User: The target is a bacterial PIN domain-containing protein.

Target sequence: MKIVFDTNIVLDILLEREPFVSFSINLFNAVEQQIIQGYLCATTITTIDYLLTKSIGKQSAKVSINQLLNLFAIAEVNDVILKAAINSDFSDFEDAVLYHSGIYAGVDGFVTRNSKDFKTASLPIYSPTELLSIIQEIKHD

Starting minibinder: RTLEEEFEYWVKLFEALTGREPLSEEERAEIFRRMQEKLRANPDISPMLALYEAMKEVREEKARQ

Structure prediction before any mutation:
Amino acid sequence: MKIVFDTNIVLDILLEREPFVSFSINLFNAVEQQIIQGYLCATTITTIDYLLTKSIGKQSAKVSINQLLNLFAIAEVNDVILKAAINSDFSDFEDAVLYHSGIYAGVDGFVTRNSKDFKTASLPIYSPTELLSIIQEIKHD
Amino acid sequence: RTLEEEFEYWVKLFEALTGREPLSEEERAEIFRRMQEKLRANPDISPMLALYEAMKEVREEKARQ
Repeated sequence: MKIVFDTNIVLDILLEREPFVSFSINLFNAVEQQIIQGYLCATTITTIDYLLTKSIGKQSAKVSINQLLNLFAIAEVNDVILKAAINSDFSDFEDAVLYHSGIYAGVDGFVTRNSKDFKTASLPIYSPTELLSIIQEIKHD
Repeated sequence: RTLEEEFEYWVKLFEALTGREPLSEEERAEIFRRMQEKLRANPDISPMLALYEAMKEVREEKARQ
């Protein structure tokens, strides 16, 4: 099962945001154990690099980004994706890019704490708790 | 891979993601011991979460010293 992680799922770990951090850790565990195939949009990587470079410096941010690239597959961004995103009904352009990047990559769904931001989506949009419940069903099948 | 190998991988992952300084050998040994205890005490906890909780406890205790 191929799932795009919203940028905030990653930020919940980076910033240790309670109570959400434990859900994100369990989702990362499922990716590491190959129960699901996790995807990050290319724009998520650039956003994380920017935030980490400001907080821990360029060299440490490079290490962090390499670890994310080892753990996740990348949903690319190209002109087809950008054209689809700018012409979509999403209120936030970054969300539109993330969504259409996932569609282009052929993912099965998305995980986010804010499913309302994805109301126009044609694929499943899971909360962390919903996806963790599905992961438990996969482990038992 | 062994639990020790998974521990080393996950410690590096959390240090990278949170931007915290590398743990000392003494801290790593104590964190590993606590992770094992958490895994024995709660069979439903994920190994990665057990490690994170152990790291948090040791860091919080050190900050109070």

All structures and changes in binding here are computed predictions, unconfirmed by measurement.

What does W10V/G19Y do? Binder W10 only grazes target N29 and E32, and binder G19 brushes target I56.

Advisor: Computed binding is about level, so the starting design remains the running best. V10 makes no lasting contact, Y19 rests against target I56, and binder E6 comes near the like-charged target E32. Added packing and repulsion may offset each other.

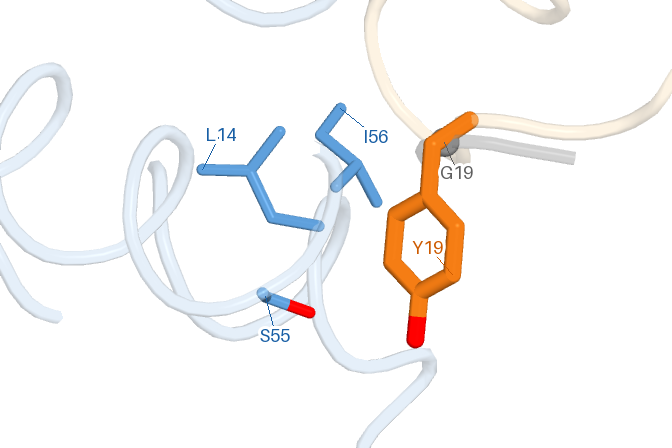
G19Y is shown with the old side chain in gray, the new one in orange, and target L14, S55 and I56 in blue. Throughout, dashed lines are the polar contacts of just the one model drawn; the text counts only contacts that most of the models share.

User: What about Y52N/K56G? Y52 hydrogen-bonds to target E16 and lies against E16, V21 and I25, while K56 forms a salt bridge with target E18.

Advisor: This variant is expected to be a much weaker binder, and it cannot be placed reliably on the target. Losing an aromatic ring and a charge pair together probably strips helix 3 of much of its grip.

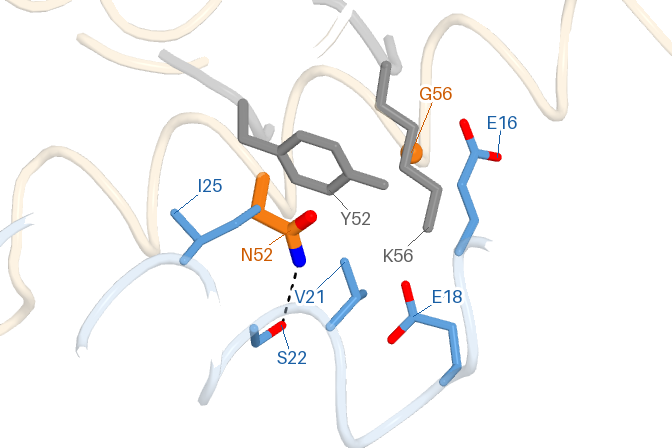
Y52N/K56G appears beside target E16, E18, V21, S22 and I25.

User: And F14N/T18S/Y52G? In helix 1, F14 touches target I25 and T18 touches target E16. Y52 meets both of those, plus target V21.

Advisor: Computed binding goes down sharply, and the bound arrangement is uncertain. Removing two rings likely uncovers the hydrophobic surface around target I25, though no single swap can be blamed.

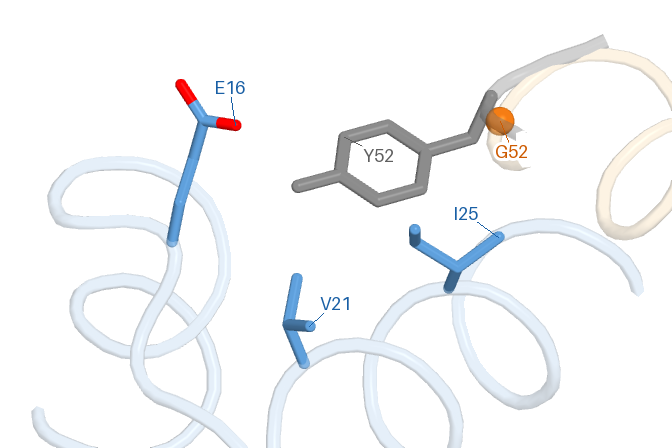
Y52G is overlaid on the earlier design's pose, with target E16, V21 and I25.

User: How does L13N/R20N/S46N fare? L13 skims target Q67 and L71. In the loops, R20 pairs with target E16, and S46 hydrogen-bonds to target N26 and touches N29.

Advisor: It is far inferior by the score, with no dependable pose. Asparagine lacks both arginine's charge and leucine's hydrophobicity, and either loss could matter, as could crowding at binder position 46.

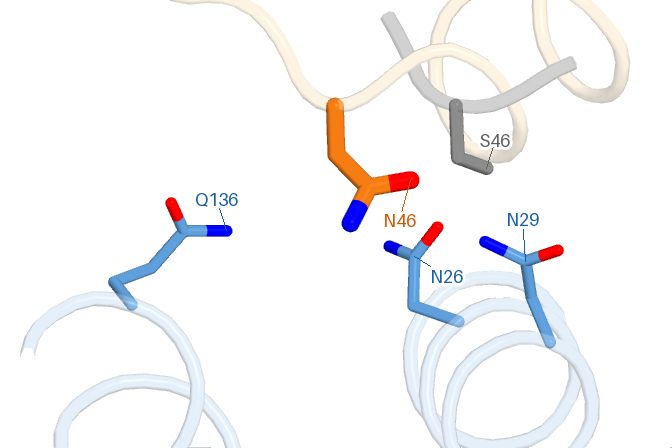
S46N is drawn with target N26, N29 and Q136.

User: What happens with L13V/G19L/K56H? L13 lightly touches target Q67 and L71, G19 grazes target I56, and K56 pairs with target E18.

Advisor: These swaps are predicted to diminish binding. The new contacts are unresolved, but histidine is shorter than lysine and mostly uncharged, so a lost salt bridge is one plausible cost.

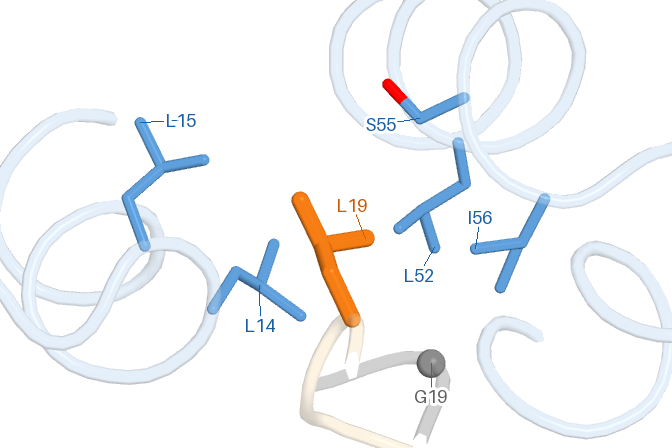
G19L appears with target L14, L15, L52, S55 and I56.

User: How about R1Q/F14W/L49Q? R1, at the binder's N-terminus, forms a salt bridge with target E32. F14 contacts target I25, and L49 in helix 3 covers target S22 and I25.

Advisor: Computed binding goes down steeply, leaving the starting design as the running best. No trustworthy pose emerges. The lost charge, the bulkier ring and a polar group facing target I25 could each contribute.

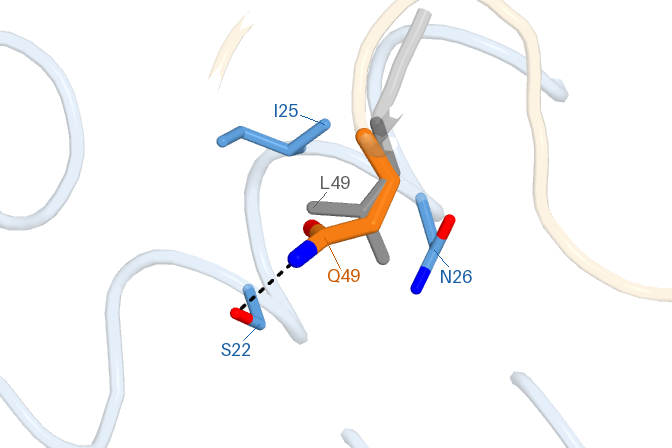
L49Q is shown with target S22, I25 and N26.

User: What does L13F/M48A do? L13 just reaches target Q67 and L71, while M48 in helix 3 lies across target I25, F28, N29 and E32.

Advisor: It is predicted to boost binding greatly and becomes the running best. F13 settles against target F28, Q67 and L71, while A48 touches only target N29. Binder W10 gains target F28 and binder F14 gains target I13, although binder E6 approaches target E32. Trimming the methionine may let the aromatic side chains of helix 1 close around target F28, but the two swaps share the credit.

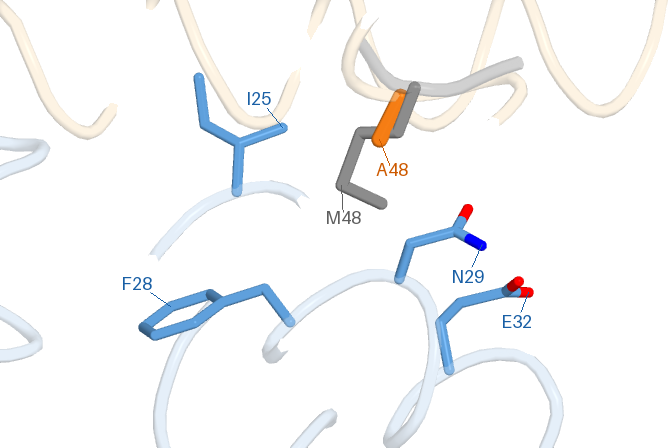
M48A is drawn with target I25, F28, N29 and E32.

User: From there, what about F14I/P47E? F14 rests on target I13 and I25, and P47 in helix 3 brushes target N29 and Q33.

Advisor: Predicted binding hardly moves, so neither swap is kept. I14 has no persistent contact, E47 only grazes target N29, and a salt bridge from binder R59 to target E16 disappears. The contacts don't explain why these losses cost so little.

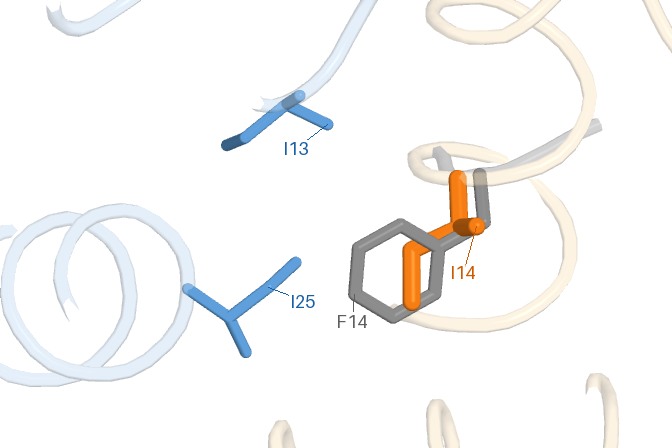
F14I appears beside target I13 and I25.

User: And W10F/F13L/Y52R? W10 lies against target F28, N29 and E32, and F13 against target F28, Q67 and L71. Y52 hydrogen-bonds to target E16 and covers V21 and I25.

Advisor: A much weaker binder is expected, with no clear placement on the target. Smaller side chains probably loosen the cluster around target F28. Arginine might suit the nearby acidic residues, but seems a poor substitute for a ring over hydrophobic ones.

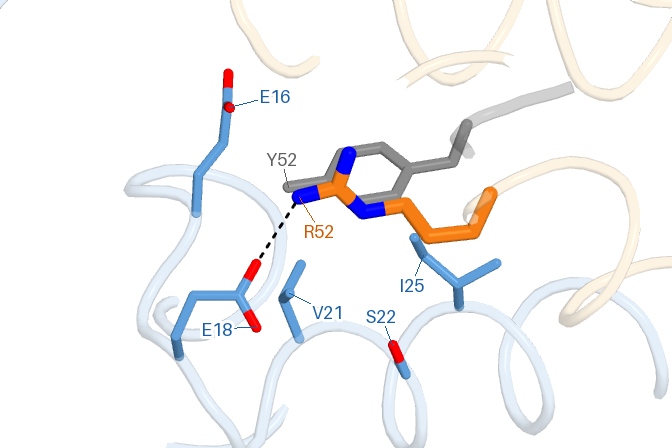
Y52R is shown with target E16, E18, V21, S22 and I25.

User: How does F13L/L17Y/A48G do? F13 contacts target F28, Q67 and L71. L17, a helical turn along, sits among target I13, L14 and L68, and A48 touches target N29.

Advisor: By the score it is far inferior, and its pose is unsettled. Tyrosine may be too large and polar for the leucine's site, glycine may destabilize helix 3, and the ring at binder position 13 is gone too.

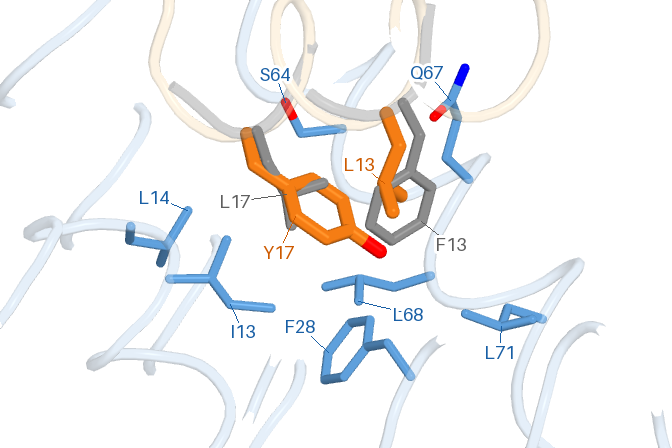
L17Y/F13L appears with target I13, L14, F28, S64, Q67, L68 and L71.

User: What about K12E/E15R? Both positions are in helix 1, and neither old residue touches the target consistently.

Advisor: Computed binding goes up, making this the running best. E12 only brushes target Q67, and R15 makes no stable contact. Binder F13, L17 and T18 gain target L68, V10 and I13, respectively. Meanwhile L17 leaves target L68, and binder A16 loses its backbone hydrogen bond to target S64. The benefit looks indirect, perhaps a small shift in how the helix sits.

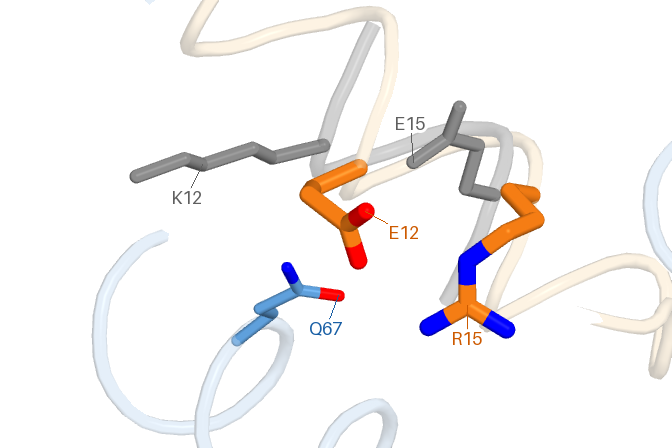
K12E/E15R is drawn with target Q67.

User: What does R1Q/F13L/M55Y do? R1 pairs with target E32, and F13 nestles among target F28, Q67, L68 and L71. M55 in helix 3 has no regular target partner.

Advisor: It is predicted to diminish binding severely. Q1 hydrogen-bonds to target E32 in place of the salt bridge, L13 keeps only target Q67, and Y55 finds no lasting contact. Binder L17 and T18 also lose target V10 and I13, respectively. Leucine seems unable to span the patch that phenylalanine covers, though the other swaps may add to the loss.

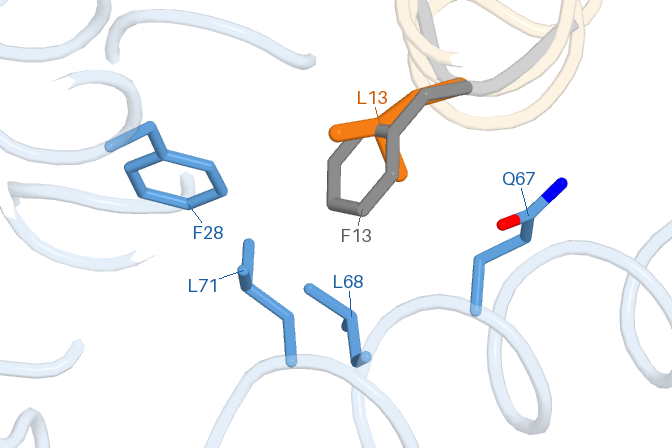
F13L is shown with target F28, Q67, L68 and L71.

User: How about V11F/F14L? V11 in helix 1 makes no sustained contact, and F14 touches target I13 and I25.

Advisor: The variant is roughly equal by the score, so the running best stands. F11 doesn't engage the target, binder L14 keeps target I25, and binder L49 adds target N26. A ring at binder position 14 appears dispensable.

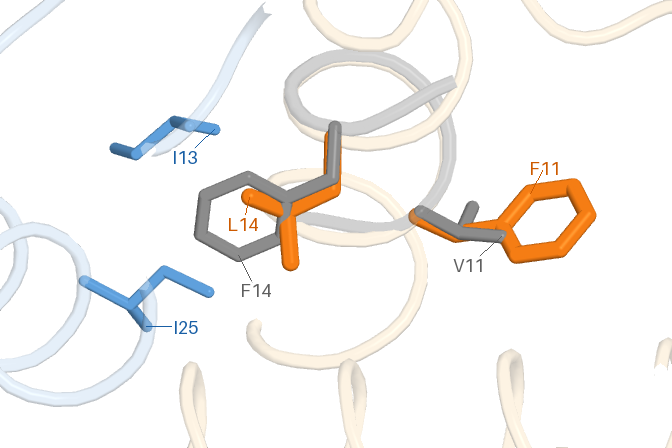
F14L/V11F appears with target I13 and I25.

User: And V11F/F14L/L51V? F14 again starts against target I13 and I25, while neither V11 nor L51, in helix 3, has a regular target contact.

Advisor: This is expected to be a stronger binder, and all three swaps enter the running best. Binder L14 touches target I25, while F11 and V51 make no lasting contact. Binder L17 gains target F28, and the backbone of binder A48 hydrogen-bonds to target N29. Only L51V differs from the previous variant, so it appears to tip the balance in this setting, possibly by adjusting how the binder's helices fit together.

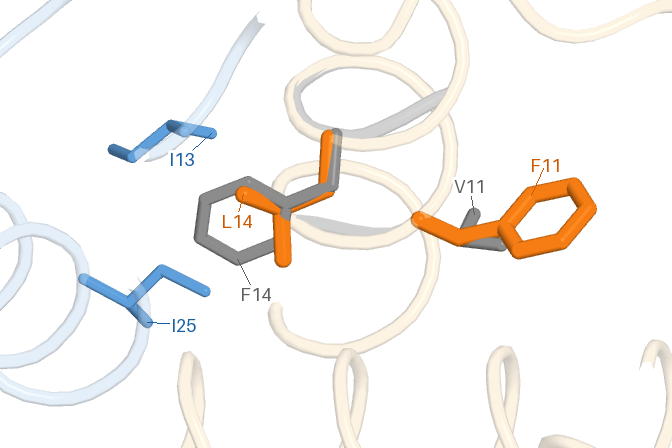
F14L/V11F is drawn beside target I13 and I25.

User: What happens with R1H/Y52I? R1 pairs with target E32, and Y52 covers target E16, V21 and I25 while hydrogen-bonding to E16.

Advisor: Computed binding goes down by a large margin. H1 scarcely reaches target E32, and I52 retains only target I25. Binder F13 loses target L68, binder L17 loses target F28, and binder A16 trades packing against target S64 for a backbone hydrogen bond. Isoleucine lacks tyrosine's reach and hydroxyl, which probably compounds the loss of the salt bridge.

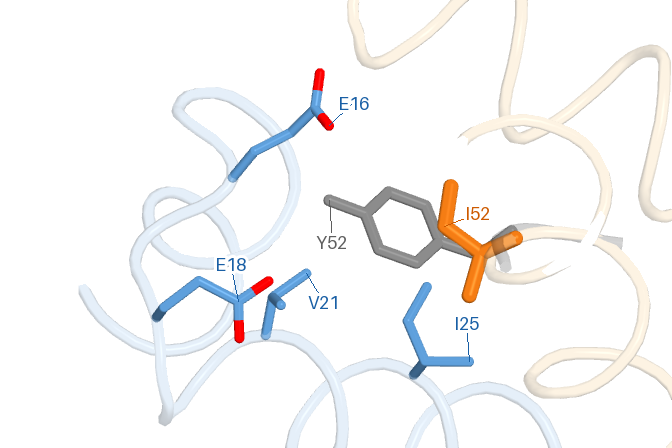
Y52I is shown with target E16, E18, V21 and I25.

User: How does R1K/F13D fare? R1 has its salt bridge to target E32, and F13 lies among target F28, Q67, L68 and L71.

Advisor: It is far inferior by the score and has no reliable pose. Lysine preserves the positive charge, so the likelier cause is aspartate, whose charge would be costly to bury against a mostly hydrophobic patch.

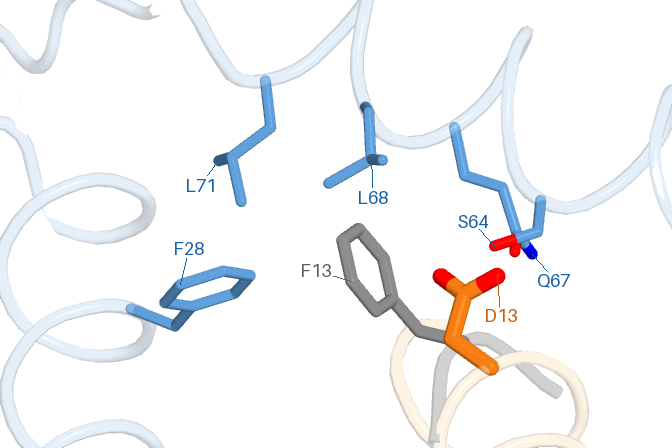
F13D is overlaid on the earlier design's pose, with target F28, S64, Q67, L68 and L71.

User: Which design is best overall?

Advisor: The one carrying V11F/K12E/L13F/F14L/E15R/M48A/L51V, which is predicted to bind far more strongly than the start and has a confidently modelled interface.

Its sequence: RTLEEEFEYWFEFLRALTGREPLSEEERAEIFRRMQEKLRANPDISPALAVYEAMKEVREEKARQ

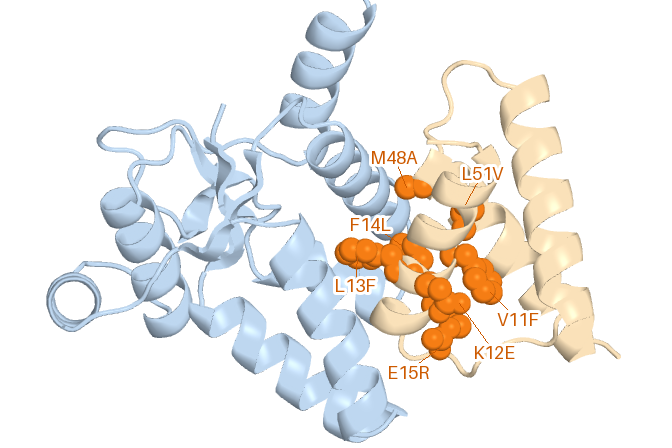
The whole complex shows the target in pale blue and the binder in pale orange, with side chains that differ from the start as orange spheres.

User: What does this target want from a binder?

Advisor: The predictions favor hydrophobic side chains from helix 1 gathered around target F28. Binder F13 spans target F28, Q67, L68 and L71, flanked by binder W10 and by binder L17, which also reaches target V10 and I13. A small alanine at binder position 48 accompanies this arrangement.

On helix 3, they favor tyrosine at 52, which covers target V21 and I25 and hydrogen-bonds to E16, with the hydrophobic binder L49 alongside. Around the edge, positively charged binder R1, R20 and K56 pair with target E32, E16 and E18, respectively, and the small polar binder S46 hydrogen-bonds to target N26. Binder position 14 tolerates leucine or isoleucine, and swaps with little direct contact, such as K12E/E15R and L51V, can help.

The predictions disfavor smaller or polar side chains at binder position 13, replacing Y52, and removing the positive charges that face the target's glutamates, although each of these is seen only in combination with other swaps.